Designing a nanobody against an acyl carrier protein

The target is the acyl carrier protein of Diaphorina citri, possibly a single domain of it: ADEAPPGKPTFNEVTQRVLKVVKAYDKVTADKLTTESHFINDLGLDSLDHVEVIMAMEDEFGFEIPDRDAEKLLHVKDVIRYIADREDVYE

The starting nanobody is: QVQLVESGGGLVQAGGSLRLSCAASGRTSNIYAVGWFRQAPGKERDIVAAIFIRTGRTYYADSVKGRFTISRDNAKNTVYLQMNSLKPEDTAVYYCNARSYDAGTDIRESSWGQGTQVTVSS

Predicted complex (target, then binder):
């Protein structure tokens, strides 16, 4: 199941870590959280909440997400795809 | 609860500067982030800048980067927004917002000030 090179996460691992970060944000209910969820429209986050979640992603994965890129990451899957691309990990 | 009082707004010519203050009182120990938002007539309220208290990390909207600086004074429970090189497009009511989280009760709260008007004339 985990066939990635040493030190490199798998796509499923990236997905689970992203979901963990989002789930930890206390406005988010587990029932409403899927990879398809829109941070604002589906999860009820405002602009500052979104900034906080993106900053938590940076902390989890250890790299910066420039604001210009971050503003485009509106669904959970957008974040997963961005991080997977950055980590050179594919589905 | 947390009360927020904004000050420092006013009328200024383009190219000028203003410093907004957001003074917090009440149960301030659980505040983990403070943000400045702005709303022009007929427009949505947009985030301008934020500071995260524990880490000191800051965020700025692209439209204000390099011109605005958010900072804090923990001794006075006050967050500032230094606004330089002001443009007419910066005209809006500026609101301070504080976010609190109590891990013991798992309660998250959001407190808003009443706003301060900034008007930038050409």
């Amino acid at each position: 199941a985990d066939e990635a090179p040493p030190g490199k996460p798998t796509f499923n691992e990236v997905t689970q870590r992203v979901l963990k970060v989002v789930k930890a944000y206390d406005k988010v209910t587990a029932d409403k959280l899927t990879t398809e969820s829109h941070f604002i429209n589906d999860l009820g986050l405002d602009s500052l909440d979104h900034v906080e979640v993106i900053m938590a992603m940076e902390d989890e994965f250890g790299f910066e997400i420039p604001d210009r890129d971050a503003e485009k990451l509106l669904h959970v899957k957008d974040v997963i795809r961005y991080i997977a691309d950055r980590e050179d990990v594919y589905e | 609860q947390v009360q927020l009082v904004e000050s420092g707004g006013g009328l200024v010519q383009a190219g000028g500067s203003l410093r907004l203050s957001c003074a917090a009182s009440g149960r301030t120990s659980n505040i983990y982030a403070v943000g400045w938002f702005r709303q022009a007539p007929g427009k949505e309220r947009d985030i301008v800048a934020a500071i995260f208290i524990r880490t000191g990390r800051t965020y700025y909207a692209d439209s204000v980067k390099g011109r605005f600086t958010i900072s804090r004074d923990n001794a006075k429970n006050t967050v500032y927004l230094q606004m330089n090189s002001l443009k007419p497009e910066d005209t809006a009511v500026y609101y301070c917002n504080a976010r609190s989280y109590d891990a013991g009760t798992d309660i998250r709260e959001s407190s808003w000030g009443q706003g301060t008007q900034v008007t930038v004339s050409s």

Every structure and binding effect described here is computed rather than measured. Residues are numbered sequentially along each chain, not by an antibody scheme.

The target site combines hydrophobic L48, V51 and M55 with many acidic residues, including D26, D46, D49, E52, E58 and D67. Substitutions are always in the nanobody, and each variant is built on and compared with the best design so far, the parent sequence.

N97, in CDR3, only grazes target L48. Is N97→D likely to harm binding? Yes, the predicted harm is large. No reliable pose emerges, perhaps because a carboxylate is unwelcome beside a leucine surrounded by acids.

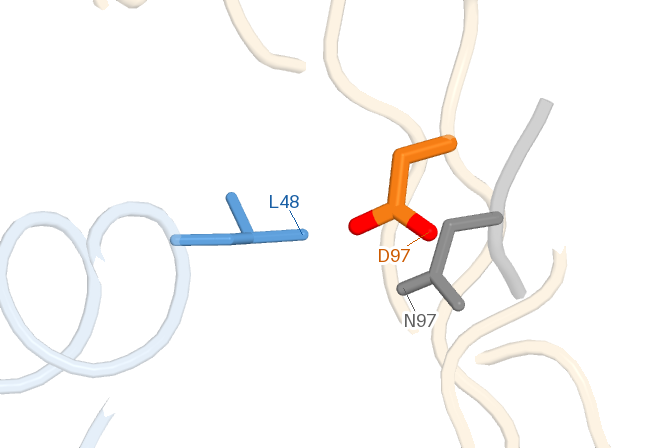
N97→D beside target L48, with the old side chain gray, the new one orange and the target blue. In every panel, a dashed line is a polar contact in that particular model; the text counts only contacts that most of the models share.

In CDR2, F52 rests on target V51, E52 and M55, while R57 lies against M55 and forms salt bridges to target E58 and D59. In CDR3, D106 brushes target D26. Should F52→D/R57→Q/D106→N count as a gain? No, it loses predicted binding. Its placement is uncertain. Losing aromatic packing and charge pairing could explain this, though no substitution is isolated.

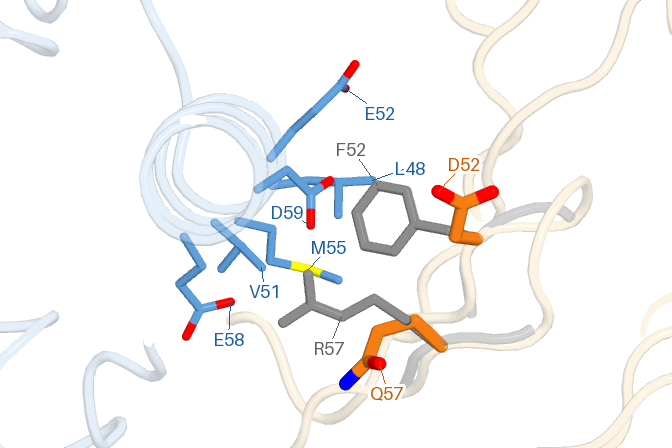
F52→D/R57→Q overlaid on the parent pose, near target V51, E52, M55, E58 and D59.

In CDR3, I107 skims target D26, and R108 lies along target Y25, D26 and K27, pairing with D26 and E52. Does changing both along with R57, in R57→S/I107→Y/R108→T, lose or gain affinity? Neither, as modelled, and the parent sequence stays. The pose changes, however: S57 hydrogen-bonds to target D88, T108 meets target F11, and Y107 has no stable partner. The tie therefore says little about the original interface.

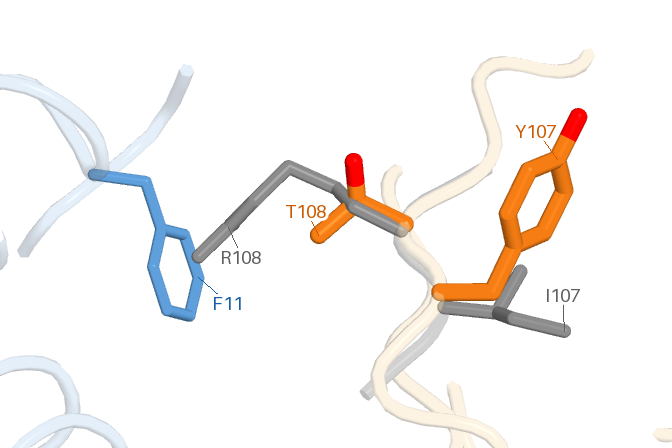
R108→T/I107→Y with target F11, the parent overlaid on the variant's pose.

Y101 has no lasting target contact, and N97 just reaches target L48. Is N97→D/Y101→D likely to be harmful? Yes, severely so in the prediction. No dependable pose is found, and N97→D alone was enough for a large loss.

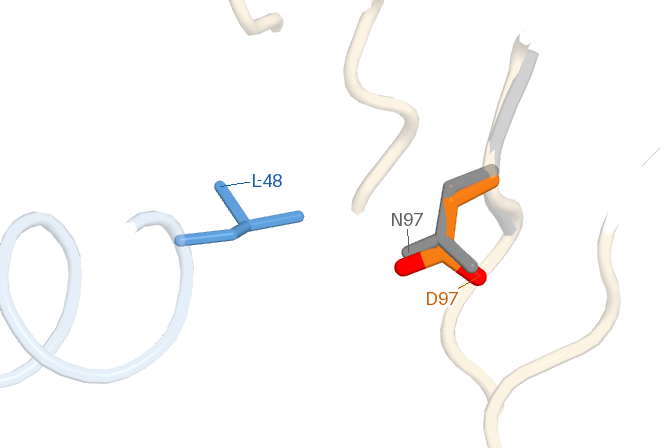
N97→D overlaid on the parent pose, beside target L48.

Y59, in CDR2, leans on target V51 and D67. Is Y59→N a gain-of-binding variant? No, computed binding falls sharply. The pose is unresolved, probably because a small amide cannot replace the ring's broad packing surface.

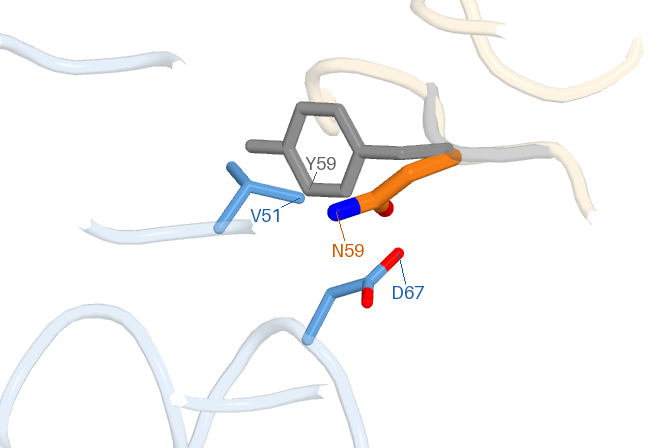
Y59→N overlaid on the parent pose, with target V51 and D67.

Now take that same ring together with R108, the partner of target D26 and E52. Does Y59→V/R108→L lose or gain affinity? It loses a great deal of predicted affinity, with no convincing pose. The missing ring, the missing charge or both may be responsible.

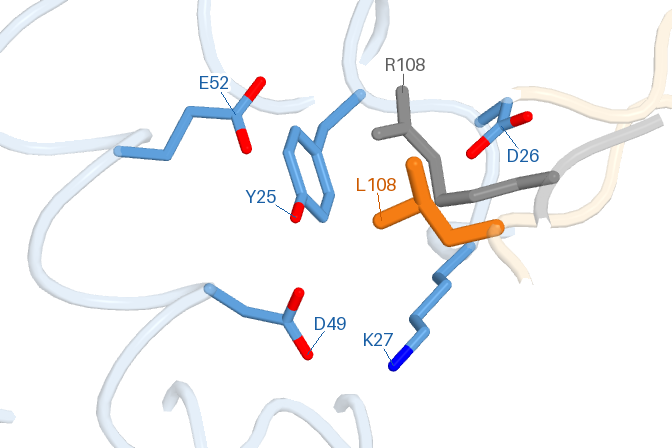
R108→L overlaid on the parent pose, near target Y25, D26, K27 and E52.

D102, in CDR3, makes no steady contact, whereas Y59 covers target V51 and D67. Is Y59→F/D102→L likely to hurt? No, it is predicted to help, and it becomes the parent sequence. F59 keeps the same contacts, suggesting that the hydroxyl is dispensable, and L102 finds no partner. Removing an acid may ease repulsion, but the two effects cannot be separated.

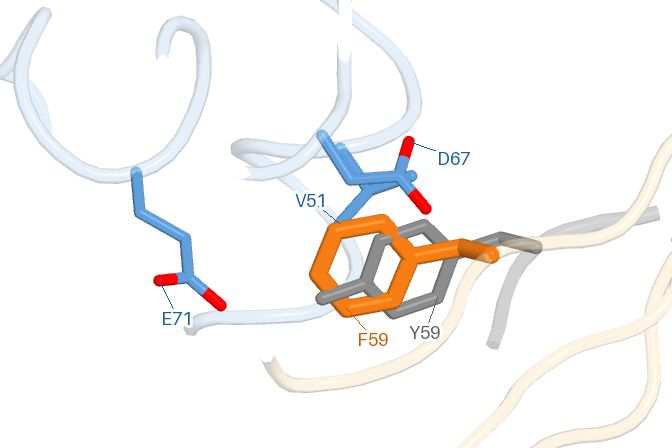
Y59→F with target V51, D67 and E71.

I107 sits at the edge of target D26. Should I107→K be considered a gain? Yes, modelled binding improves, and the substitution is kept. K107 still hardly touches D26, so the likely benefit is longer-range attraction to an acidic surface.

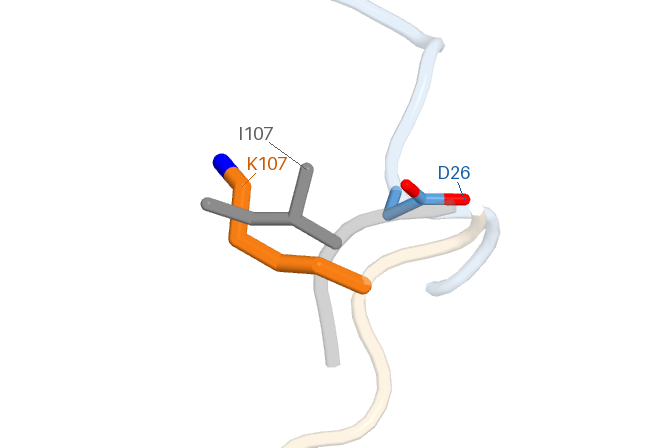
I107→K beside target D26.

R99, in CDR3, lies on target L48 and forms salt bridges to D46, D49 and E52. R57 engages target M55 and E58, and K107 is near target D26. Which way does R57→E/R99→V/K107→D move affinity? Steeply down, by prediction. No trustworthy pose remains, plausibly because the variant strips positive charge and presents acids to acids.

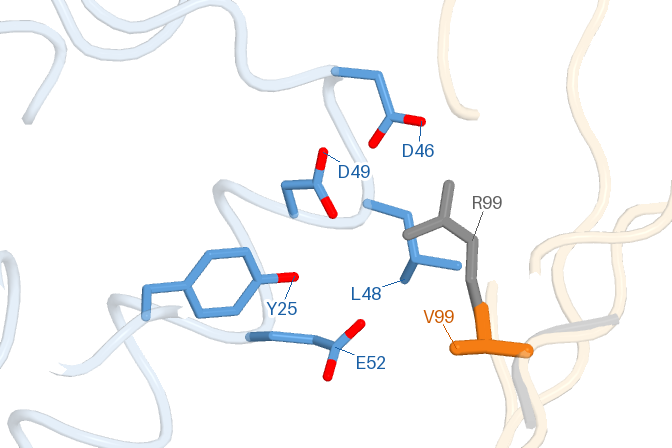
R99→V overlaid on the parent pose, with target D46, L48, D49 and E52.

D106 makes only glancing contact with target D26. Is D106→S likely to be harmful? No, it is expected to be beneficial, and it joins the parent sequence. S106 remains just as peripheral, which points to relief of repulsion between like charges.

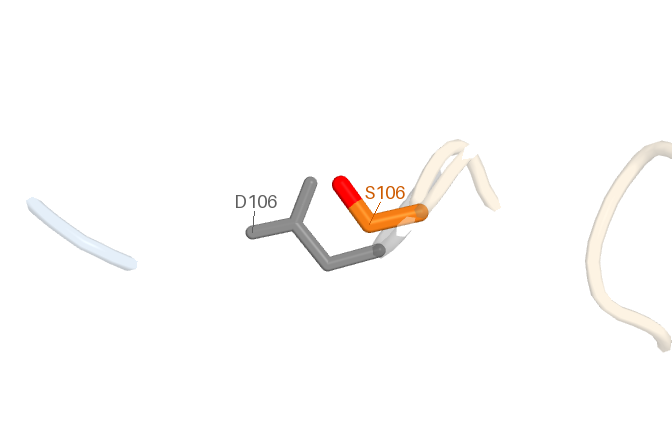
D106→S, with no target residue close enough to draw.

A33, in CDR1, has no regular target partner. Does A33→V count as a gain? No, predicted binding is about the same, and the variant is set aside. V33 does reach target L48, but that contact apparently adds little alone.

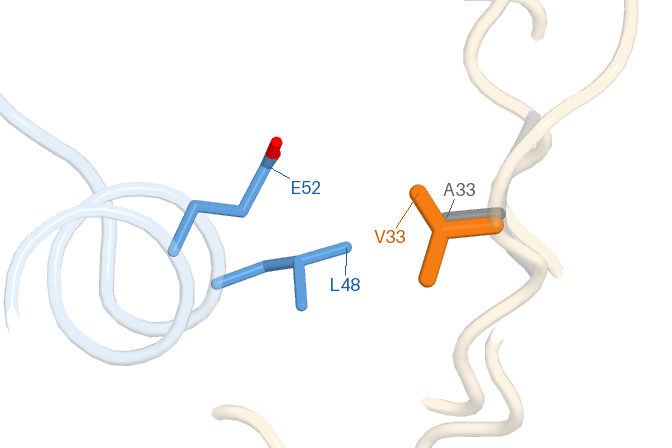
A33→V with target L48 and E52.

Like A33, I31 in CDR1 and I53 in CDR2 lack steady target contacts. Does I31→L/A33→V/I53→L lose or gain affinity? It gains predicted affinity, and all three substitutions carry forward. V33 again meets target L48, while neither leucine engages the target. Since valine alone was neutral, the contacts do not explain the gain; the leucines may subtly adjust the loops.

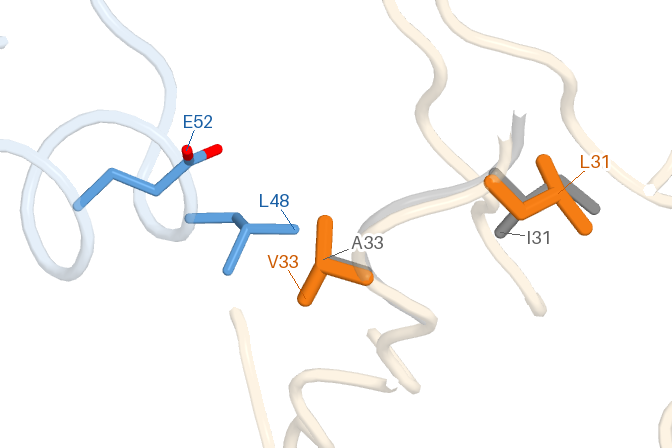
A33→V/I31→L with target L48 and E52.

F59 sits against target V51 and D67. Is F59→M likely to damage binding? Yes, the computed loss is large. M59 retains V51 but not D67, and the nanobody's R108 loses a hydrogen bond to target Y25. Hydrophobicity alone seems insufficient where a flat ring fits.

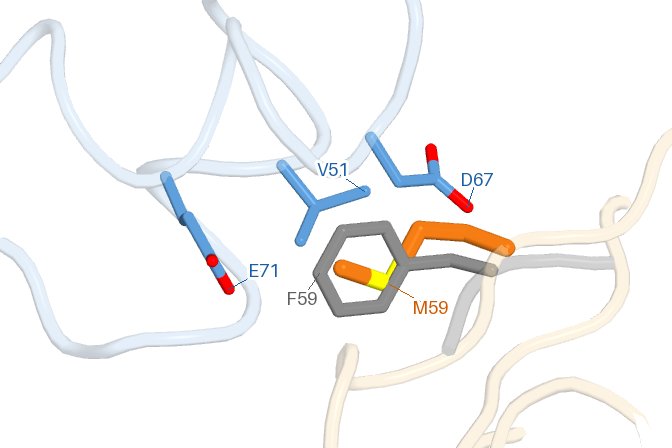
F59→M with target V51, D67 and E71.

V33 touches target L48, R57 pairs with target E58, and R99 holds the acids around L48. Should V33→I/R57→N/R99→K be considered a gain? No, modelled binding is far weaker. The nanobody shifts, placing I33 and K99 against target Y90, with N57 hydrogen-bonded to target D88. The arginines may have anchored the earlier pose, although the bulkier isoleucine could also contribute.

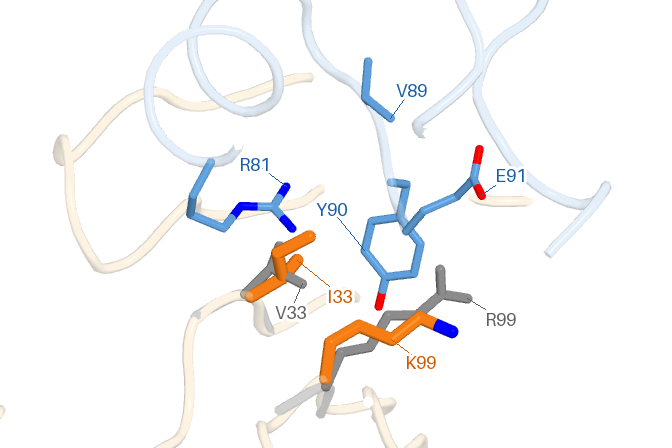
R99→K/V33→I near target R81, V89, Y90 and E91, the parent overlaid on the variant's pose.

T58, in CDR2, scarcely reaches target D67. Does T58→R lose or gain affinity? It is predicted to lose. R58 makes no firmer contact, and the hydrogen bond from R108 to target Y25 disappears. The local contacts offer no clear reason, but added positive charge evidently does not help everywhere.

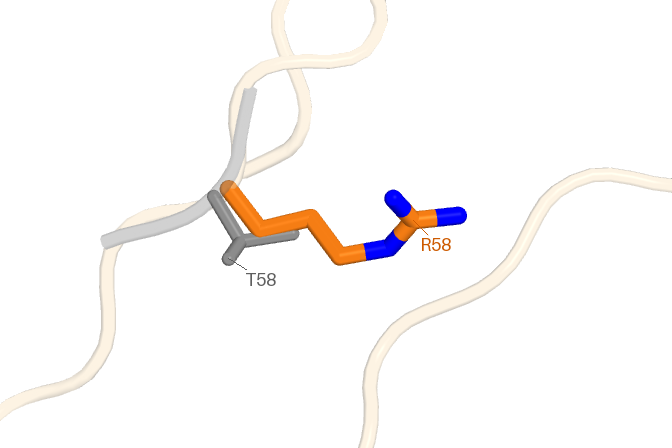
T58→R, with no target residue close enough to draw.

R99 bridges to target D46, D49 and E52, while R108 grips target Y25, D26 and E52. Is R99→Y/R108→H likely to be harmful? Yes, predicted binding drops heavily. There is no credible pose, presumably because largely uncharged rings cannot replace arginine's salt bridges.

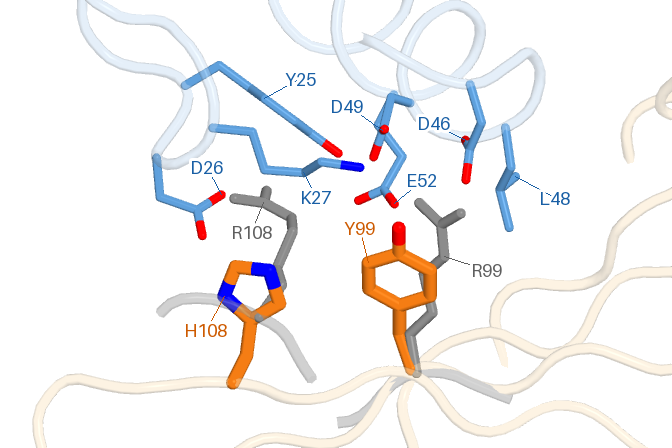
R99→Y/R108→H overlaid on the parent pose, with target Y25, D26, D46, D49 and E52.

The best design carries I31→L/A33→V/I53→L/Y59→F/D102→L/D106→S/I107→K. It has a confidently modelled interface and is predicted to bind far better than the start: QVQLVESGGGLVQAGGSLRLSCAASGRTSNLYVVGWFRQAPGKERDIVAAIFLRTGRTFYADSVKGRFTISRDNAKNTVYLQMNSLKPEDTAVYYCNARSYLAGTSKRESSWGQGTQVTVSS

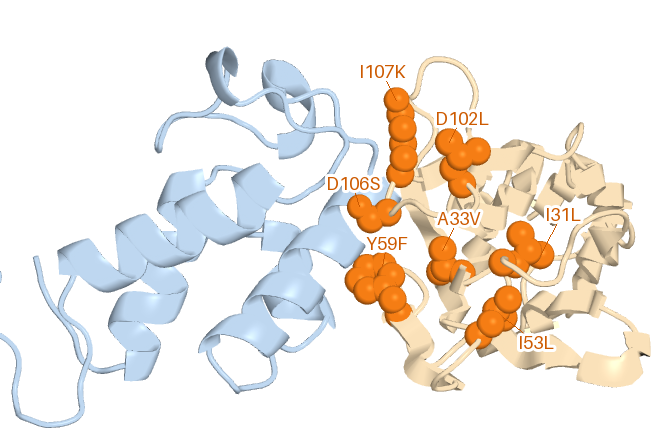
The final complex, with the target pale blue, the nanobody pale orange and the substituted side chains as orange spheres.

What, then, does this target want? The predictions favor hydrophobic cover accompanied by well-placed positive charge. The nanobody's V33, F37 and I47 surround target L48, its F52 covers target V51 and M55, and its Y32 hydrogen-bonds to target E52. Nanobody position 59 does best with an aromatic ring over target V51 and D67. Arginines at 57, 99 and 108 supply the salt bridges, although none was changed alone. At the rim, lysine at 107 and an uncharged serine at 106 are favored.

The predictions argue against aspartate at 97, a non-aromatic side chain at 59, arginine at 58, and giving up the arginines that pair with the target's acids.